The target is a nuclease from Saccharibacter floricola, or possibly one domain of it: MQNKPHPLTIIARKYNITMTPHELETILTEIGLSNSALARHVNRSEGNVRQWRKGVSKIPDDVAEWLREYHYFFQKNPPPQRKG

The starting antibody Fv, numbered sequentially along each chain, is: VH: EVKLVESGGGLVAPGGSLKLSCAASGFTVRLYAMSWVRQTPEKRLEWVAYIMPLEDRAYYPDTVKGRFTISRDNAKNTLYLQMSSLKSEDTAIYYCIRRGRSSAYWGQGTTLTVSS VL: DVLMTQTPLSLPVSLGDQASISCRSSQTLLDKNGYNELEWYLQKPGQSPKLLIYRGSNRASGVPDRFSGSGSGTDFTLKISRVEAEDLGVYYCFQNLKQPPTFGGGTKLEIK

All structures and binding outcomes here are computational estimates, and none has been measured.

The first mutant changes VH Met52 to Ile (CDR-H2), VH Arg101 to Ser (CDR-H3) and VL Arg55 to Trp (CDR-L2). In the parent, the best design so far, these residues rest against target Phe73 and Asn77; Tyr15, Arg68, Glu69 and Tyr72; and Tyr72, respectively. (Residues without a VH or VL label belong to the target.) The edits are predicted to hinder binding and are dropped. The isoleucine loses Phe73, the serine loses Tyr15 and Arg68, and the tryptophan only grazes Tyr72, so thinner packing overall may be responsible.

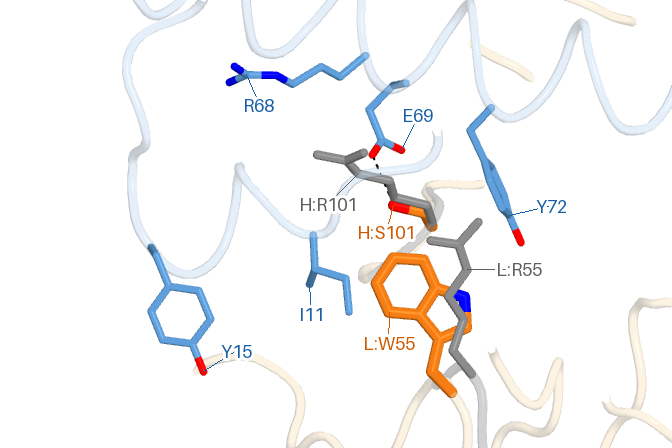
VH Arg101 to Ser and VL Arg55 to Trp near Tyr15, Glu69 and Tyr72, with old side chains gray, new ones orange and target residues blue. Only one of the repeated predictions is pictured each time, with dashes for its possible hydrogen bonds; the description keeps to bonds found in a majority of the models.

The next combines VH Leu31 to Tyr (CDR-H1), VH Tyr50 to Lys (CDR-H2), VH Ser102 to Pro (CDR-H3) and VL Tyr54 to Lys (framework). The VH residues contact Trp66, Asn77 and Tyr15, respectively, while the VL residue has no stable partner. The predicted binding outlook is strongly negative, and the parent stands. The complex cannot be modelled reliably, leaving the cause unresolved.

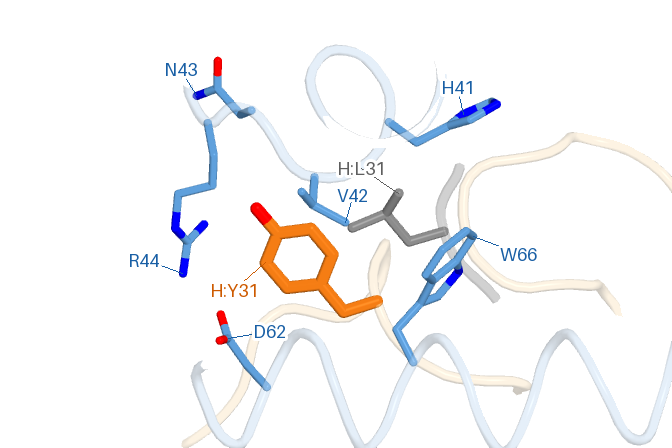
VH Leu31 to Tyr near His41 and Trp66.

VH Arg99 to Met (CDR-H3) and VL Gln99 to Arg (CDR-L3) alter residues that respectively pack against Phe73 and hydrogen-bond to Asn77. With these edits, binding should strengthen according to the prediction, and the mutant becomes the parent. Both contacts survive. Methionine may suit the aromatic Phe73 by offering a flexible chain without a charge, although neither edit is tested alone.

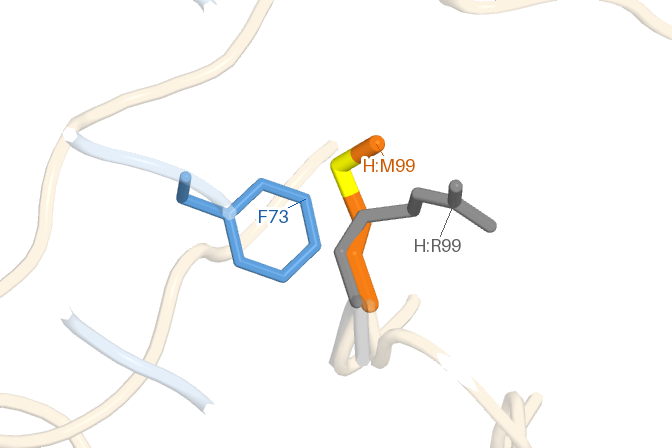
VH Arg99 to Met beside Phe73.

Next come VH Tyr32 to Trp (CDR-H1), VH Tyr59 to Phe (CDR-H2), VH Gly100 to Arg (CDR-H3) and VL Leu97 to Gln (CDR-L3). The tyrosines lie against Trp66 and Asn77, respectively; the glycine grazes Glu69, Tyr72 and Phe73, and the leucine Lys76. The set is predicted to be roughly binding-neutral and is not kept. Both rings retain their partners, the arginine forms a salt bridge with Glu65, and the glutamine hydrogen-bonds to Lys76. Losses elsewhere, including contacts with His41 and Pro79, may cancel these gains.

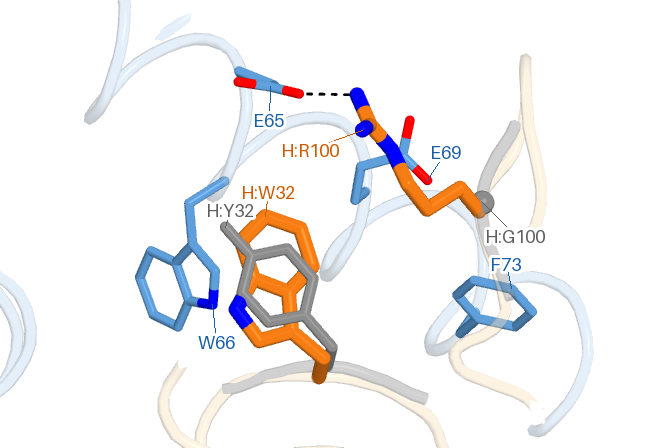
VH Tyr32 to Trp and VH Gly100 to Arg near Glu65, Trp66 and Glu69.

VL Gly34 to Asn (CDR-L1), VL Tyr54 to His (framework) and VL Ala60 to Pro (CDR-L2) replace residues with no lasting target contact. The computed outlook is neutral, and the parent stays. The replacements also fail to engage the target, which probably explains the result.

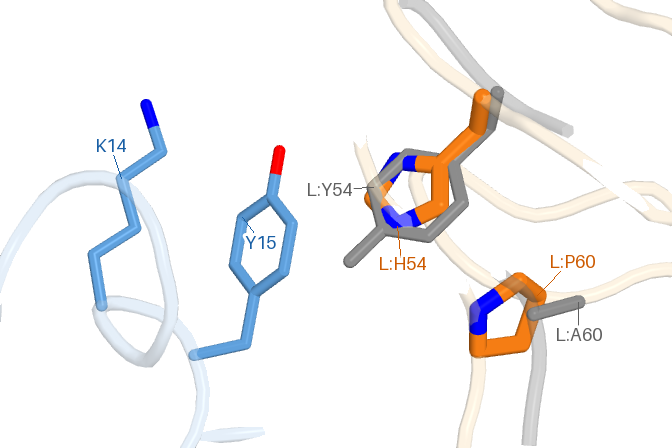
VL Tyr54 to His and VL Ala60 to Pro, shown with Lys14 and Tyr15.

Another mutant carries VH Tyr32 to Phe, VH Tyr50 to Leu, VH Arg57 to His (CDR-H2) and VL Asn33 to Thr (CDR-L1). The tyrosines contact Trp66 and Asn77, and the asparagine brushes Gln75. VH Arg57 hydrogen-bonds to the backbone of Asn77 and Pro78 and packs against Pro79. Binding is expected to weaken, and the edits are discarded. The phenylalanine keeps Trp66, but the leucine and histidine scarcely reach the target loop. Losing the hydrogen bonds there is the likely cost.

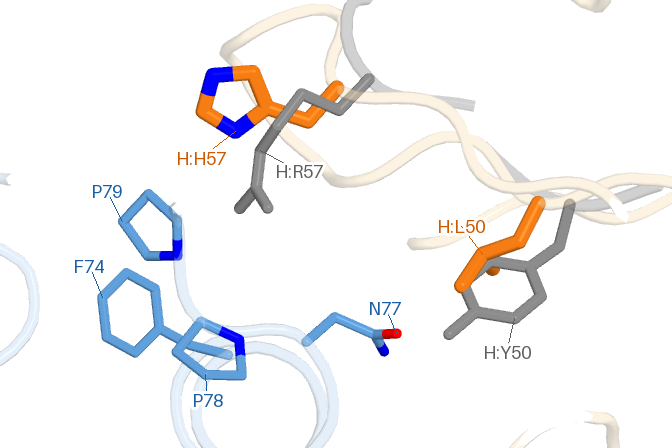
VH Arg57 to His and VH Tyr50 to Leu beside Asn77, Pro78 and Pro79.

VH Arg57 to Leu is then combined with VH Arg101 to Asn, VL Asn33 to Val and VL Arg55 to Leu. In this parent, VH Arg57 holds the Asn77 loop, and VH Arg101 forms salt bridges with Glu65 and Glu69 while lying against Tyr72 and the like-charged Arg68. The VL residues skim Gln75 and Tyr72. The edits are predicted to hinder binding severely and are rejected. No trustworthy pose emerges, though leucine's inability to replace the side-chain hydrogen bonds of VH Arg57 may contribute.

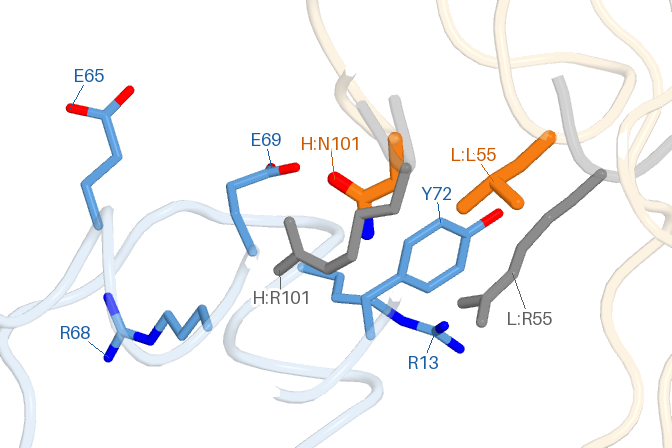
VH Arg101 to Asn and VL Arg55 to Leu near Glu65, Glu69 and Tyr72.

VH Pro53 to Leu (CDR-H2), VH Gly100 to Asp and VL Arg99 to Lys alter residues that respectively pack against Tyr70, graze the helix around Glu69, and hydrogen-bond to Asn77. The predicted outlook is negative, so the parent remains. The leucine adds Trp66 and the lysine keeps Asn77, but the aspartate sits against the like-charged Glu69 and VH Met99 loses Phe73. Repulsion is plausible, since arginine was tolerated at VH position 100.

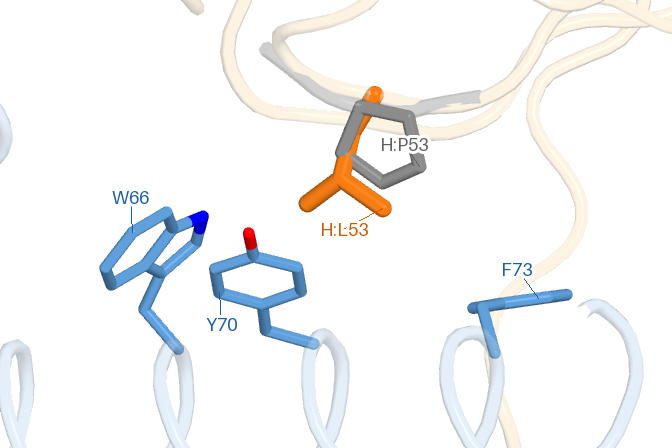
VH Pro53 to Leu near Trp66, Tyr70 and Phe73.

VH Glu55 to Ser (CDR-H2) and VH Arg101 to Ile replace a marginal contact with Tyr70 and the salt-bridging arginine. Binding is expected to persist largely unchanged, and neither edit is retained. The serine has no steady partner, while the isoleucine packs against Glu69 and Tyr72. Relief from repulsion by Arg68 may offset the lost salt bridges.

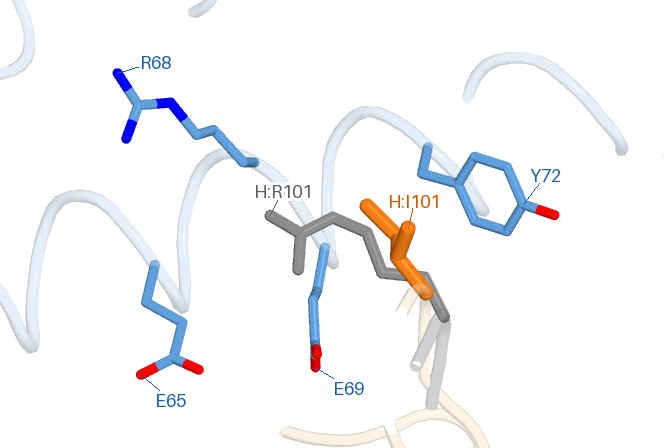
VH Arg101 to Ile near Glu65, Arg68, Glu69 and Tyr72.

The next edits are VH Arg30 to Gln (CDR-H1), VH Met52 to Leu and VL Asn58 to Leu (CDR-L2). The arginine hydrogen-bonds to His41, the methionine contacts Phe73 and Asn77, and the asparagine has no regular partner. The combination is modelled as binding-neutral and is set aside. The pose shifts, and the edited VH residues lose His41 and Phe73. The His41 bond therefore seems dispensable, and the loss of Phe73 alone may not explain the first mutant.

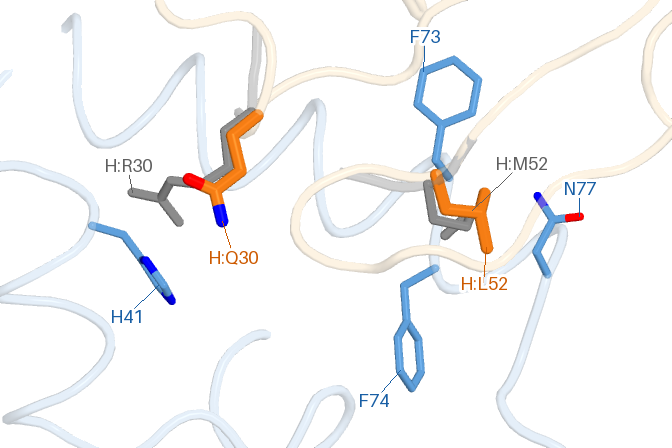
VH Met52 to Leu and VH Arg30 to Gln near His41, Phe73 and Asn77.

VH Tyr32 to Phe, at the Trp66 contact, is now paired with VH Arg101 to Ile, at the salt bridges to Glu65 and Glu69. The computed outlook is neutral, and the parent is unchanged. The phenylalanine keeps Trp66, and the isoleucine again lies against Glu69 and Tyr72. Neither the hydroxyl nor the charge appears essential.

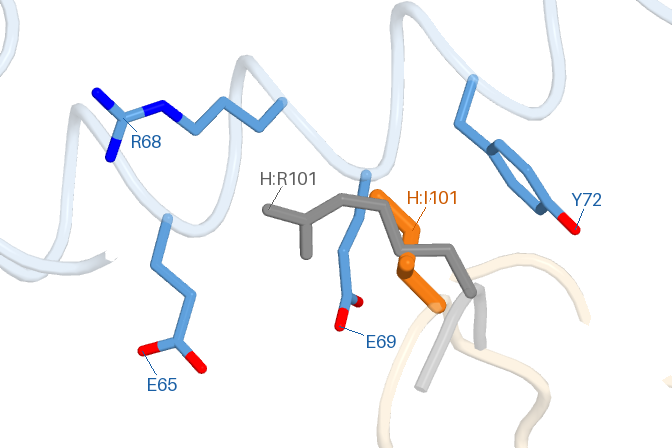
VH Arg101 to Ile beside Arg68, Glu69 and Tyr72.

VH Arg101 to Ile is next joined by VH Ala33 to Leu (CDR-H1) and VL Glu37 to Leu (CDR-L1). The arginine pairs with Glu65 and Glu69, the alanine touches Phe73, and the glutamate hydrogen-bonds to Tyr72 and forms a salt bridge with Lys76. Binding is predicted to strengthen, and this mutant becomes the parent. The VH leucine packs against Phe73, while the VL leucine and the isoleucine meet Tyr72. Nonpolar side chains probably suit these exposed rings. Because the isoleucine appeared in neutral mutants, the gain likely involves one or both leucines.

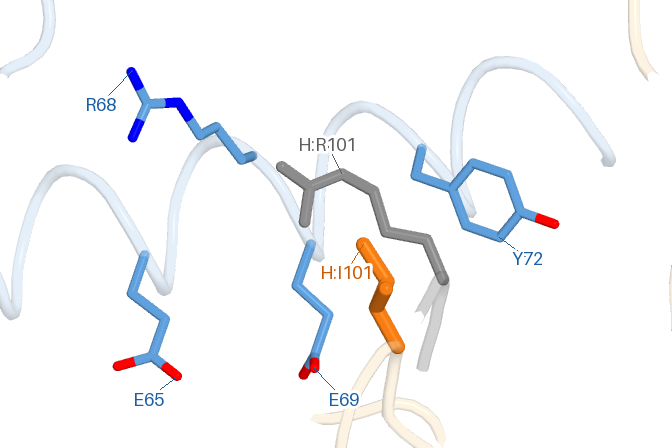
VH Arg101 to Ile, shown with Glu65, Glu69 and Tyr72.

The following mutant carries VH Pro53 to Met, VH Met99 to Ser and, in CDR-L3, VL Lys98 to Pro and VL Pro101 to Tyr. VH Pro53 rests against Tyr70, VH Met99 now only grazes Glu69 and Phe73, VL Lys98 brushes Lys76, and VL Pro101 has no stable contact. The edits are predicted to help binding and are carried forward. The pose shifts: VH Met53 spans Tyr70 and Phe73, and VH Met52 gains Tyr70, Phe73 and Phe74. The other new residues make little contact, so fuller coverage of this aromatic patch is the likely benefit, though no edit is isolated.

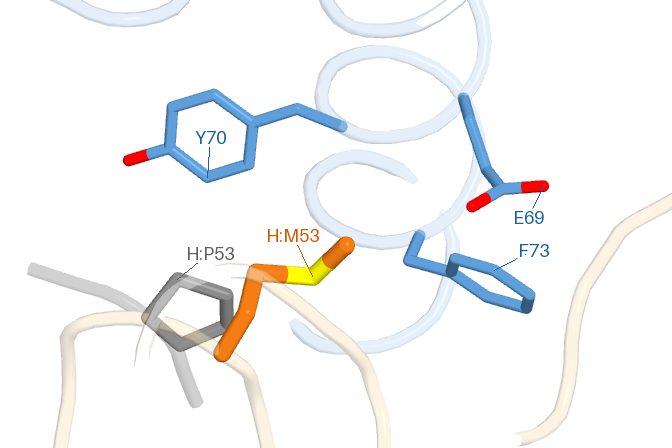
VH Pro53 to Met near Glu69, Tyr70 and Phe73.

VH Tyr32 to Phe, VH Arg57 to Glu and VH Tyr59 to Ile alter residues contacting Trp66, the Asn77 to Pro79 stretch, and Asn77, respectively. The predicted outlook is sharply negative, and the parent is kept. Trp66 stays covered, but the glutamate and isoleucine both disengage, and VH Met52 loses Tyr70 and Phe74. Glutamate cannot donate hydrogen bonds to backbone carbonyls as arginine can, which probably loosens the hold on the loop.

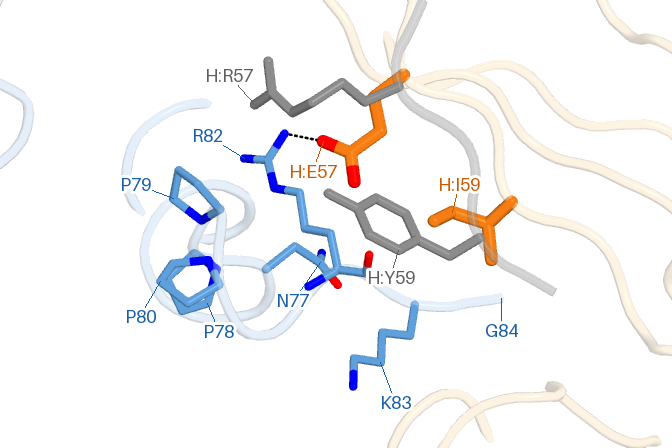
VH Arg57 to Glu and VH Tyr59 to Ile near Asn77, Pro78 and Pro79.

Next are VH Leu33 to Gly, VH Tyr50 to Pro, VH Tyr59 to Arg and VH Ser99 to Asp. The leucine packs against Phe73, both tyrosines meet Asn77, and the serine skims Glu69 and Phe73. Binding is expected to weaken greatly, and the mutant is discarded. The pose moves, and only the aspartate retains even a faint contact. Stripping support from both Phe73 and Asn77 is the probable cause.

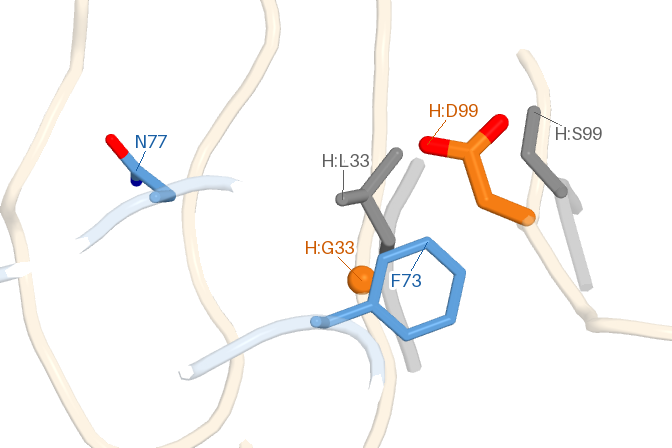
VH Ser99 to Asp and VH Leu33 to Gly near Phe73 and Asn77.

VH Leu54 to Tyr (CDR-H2) and VH Arg57 to Tyr replace a leucine nestled against His41, Trp66 and Tyr70 and the arginine that holds the loop backbone. The pair is predicted to hinder binding severely and is dropped. VH Tyr54 trades Trp66 for target Leu33, while VH Tyr57 lies against Pro79 and Pro80 without the backbone bonds. VH Tyr50 also loses its hydrogen bond to Asn77. The new packing apparently cannot compensate.

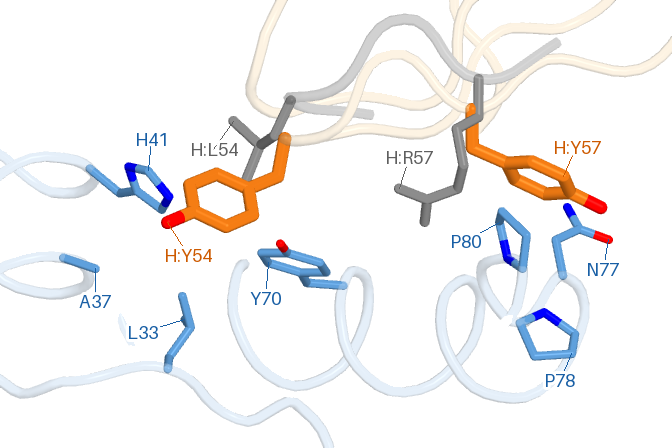
VH Arg57 to Tyr and VH Leu54 to Tyr near His41, Tyr70, Asn77 and Pro80.

The best design is thus the mutant that introduced VH Met53. It has a confidently modelled interface and is predicted to bind far better than the starting Fv: VH: EVKLVESGGGLVAPGGSLKLSCAASGFTVRLYLMSWVRQTPEKRLEWVAYIMMLEDRAYYPDTVKGRFTISRDNAKNTLYLQMSSLKSEDTAIYYCIRSGISSAYWGQGTTLTVSS VL: DVLMTQTPLSLPVSLGDQASISCRSSQTLLDKNGYNLLEWYLQKPGQSPKLLIYRGSNRASGVPDRFSGSGSGTDFTLKISRVEAEDLGVYYCFQNLPRPYTFGGGTKLEIK

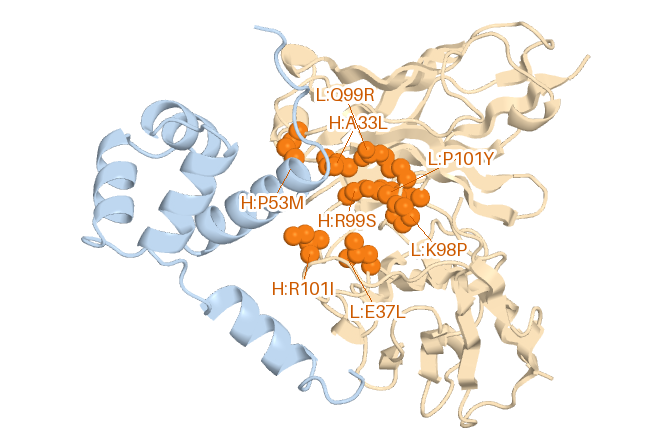
The final complex, with the target pale blue, the binder pale orange and side chains that differ from the start as orange spheres.

The predictions favor nonpolar coverage of the target's helical aromatic residues. VH Leu31 and an aromatic ring at VH position 32 meet Trp66; VH Leu33, VH Met52, VH Met53 and VH Leu54 together cover Tyr70, Phe73 and Phe74; and VH Ile101 lies against Tyr72. Salt bridges from VH position 101 and VL position 37 appear unnecessary.

At the adjoining loop, the predictions favor hydrogen-bond donors and rings: VH Arg57 for the backbone of Asn77 and Pro78, VH Tyr50 and VL Arg99 for Asn77, and an aromatic side chain at VH position 59. Every mutant replacing VH Arg57 or VH Tyr50 is predicted to bind more weakly, although always alongside other edits. Such replacements are the clearest thing to avoid, followed more tentatively by an acidic side chain facing Glu69 and small polar residues at VH position 101.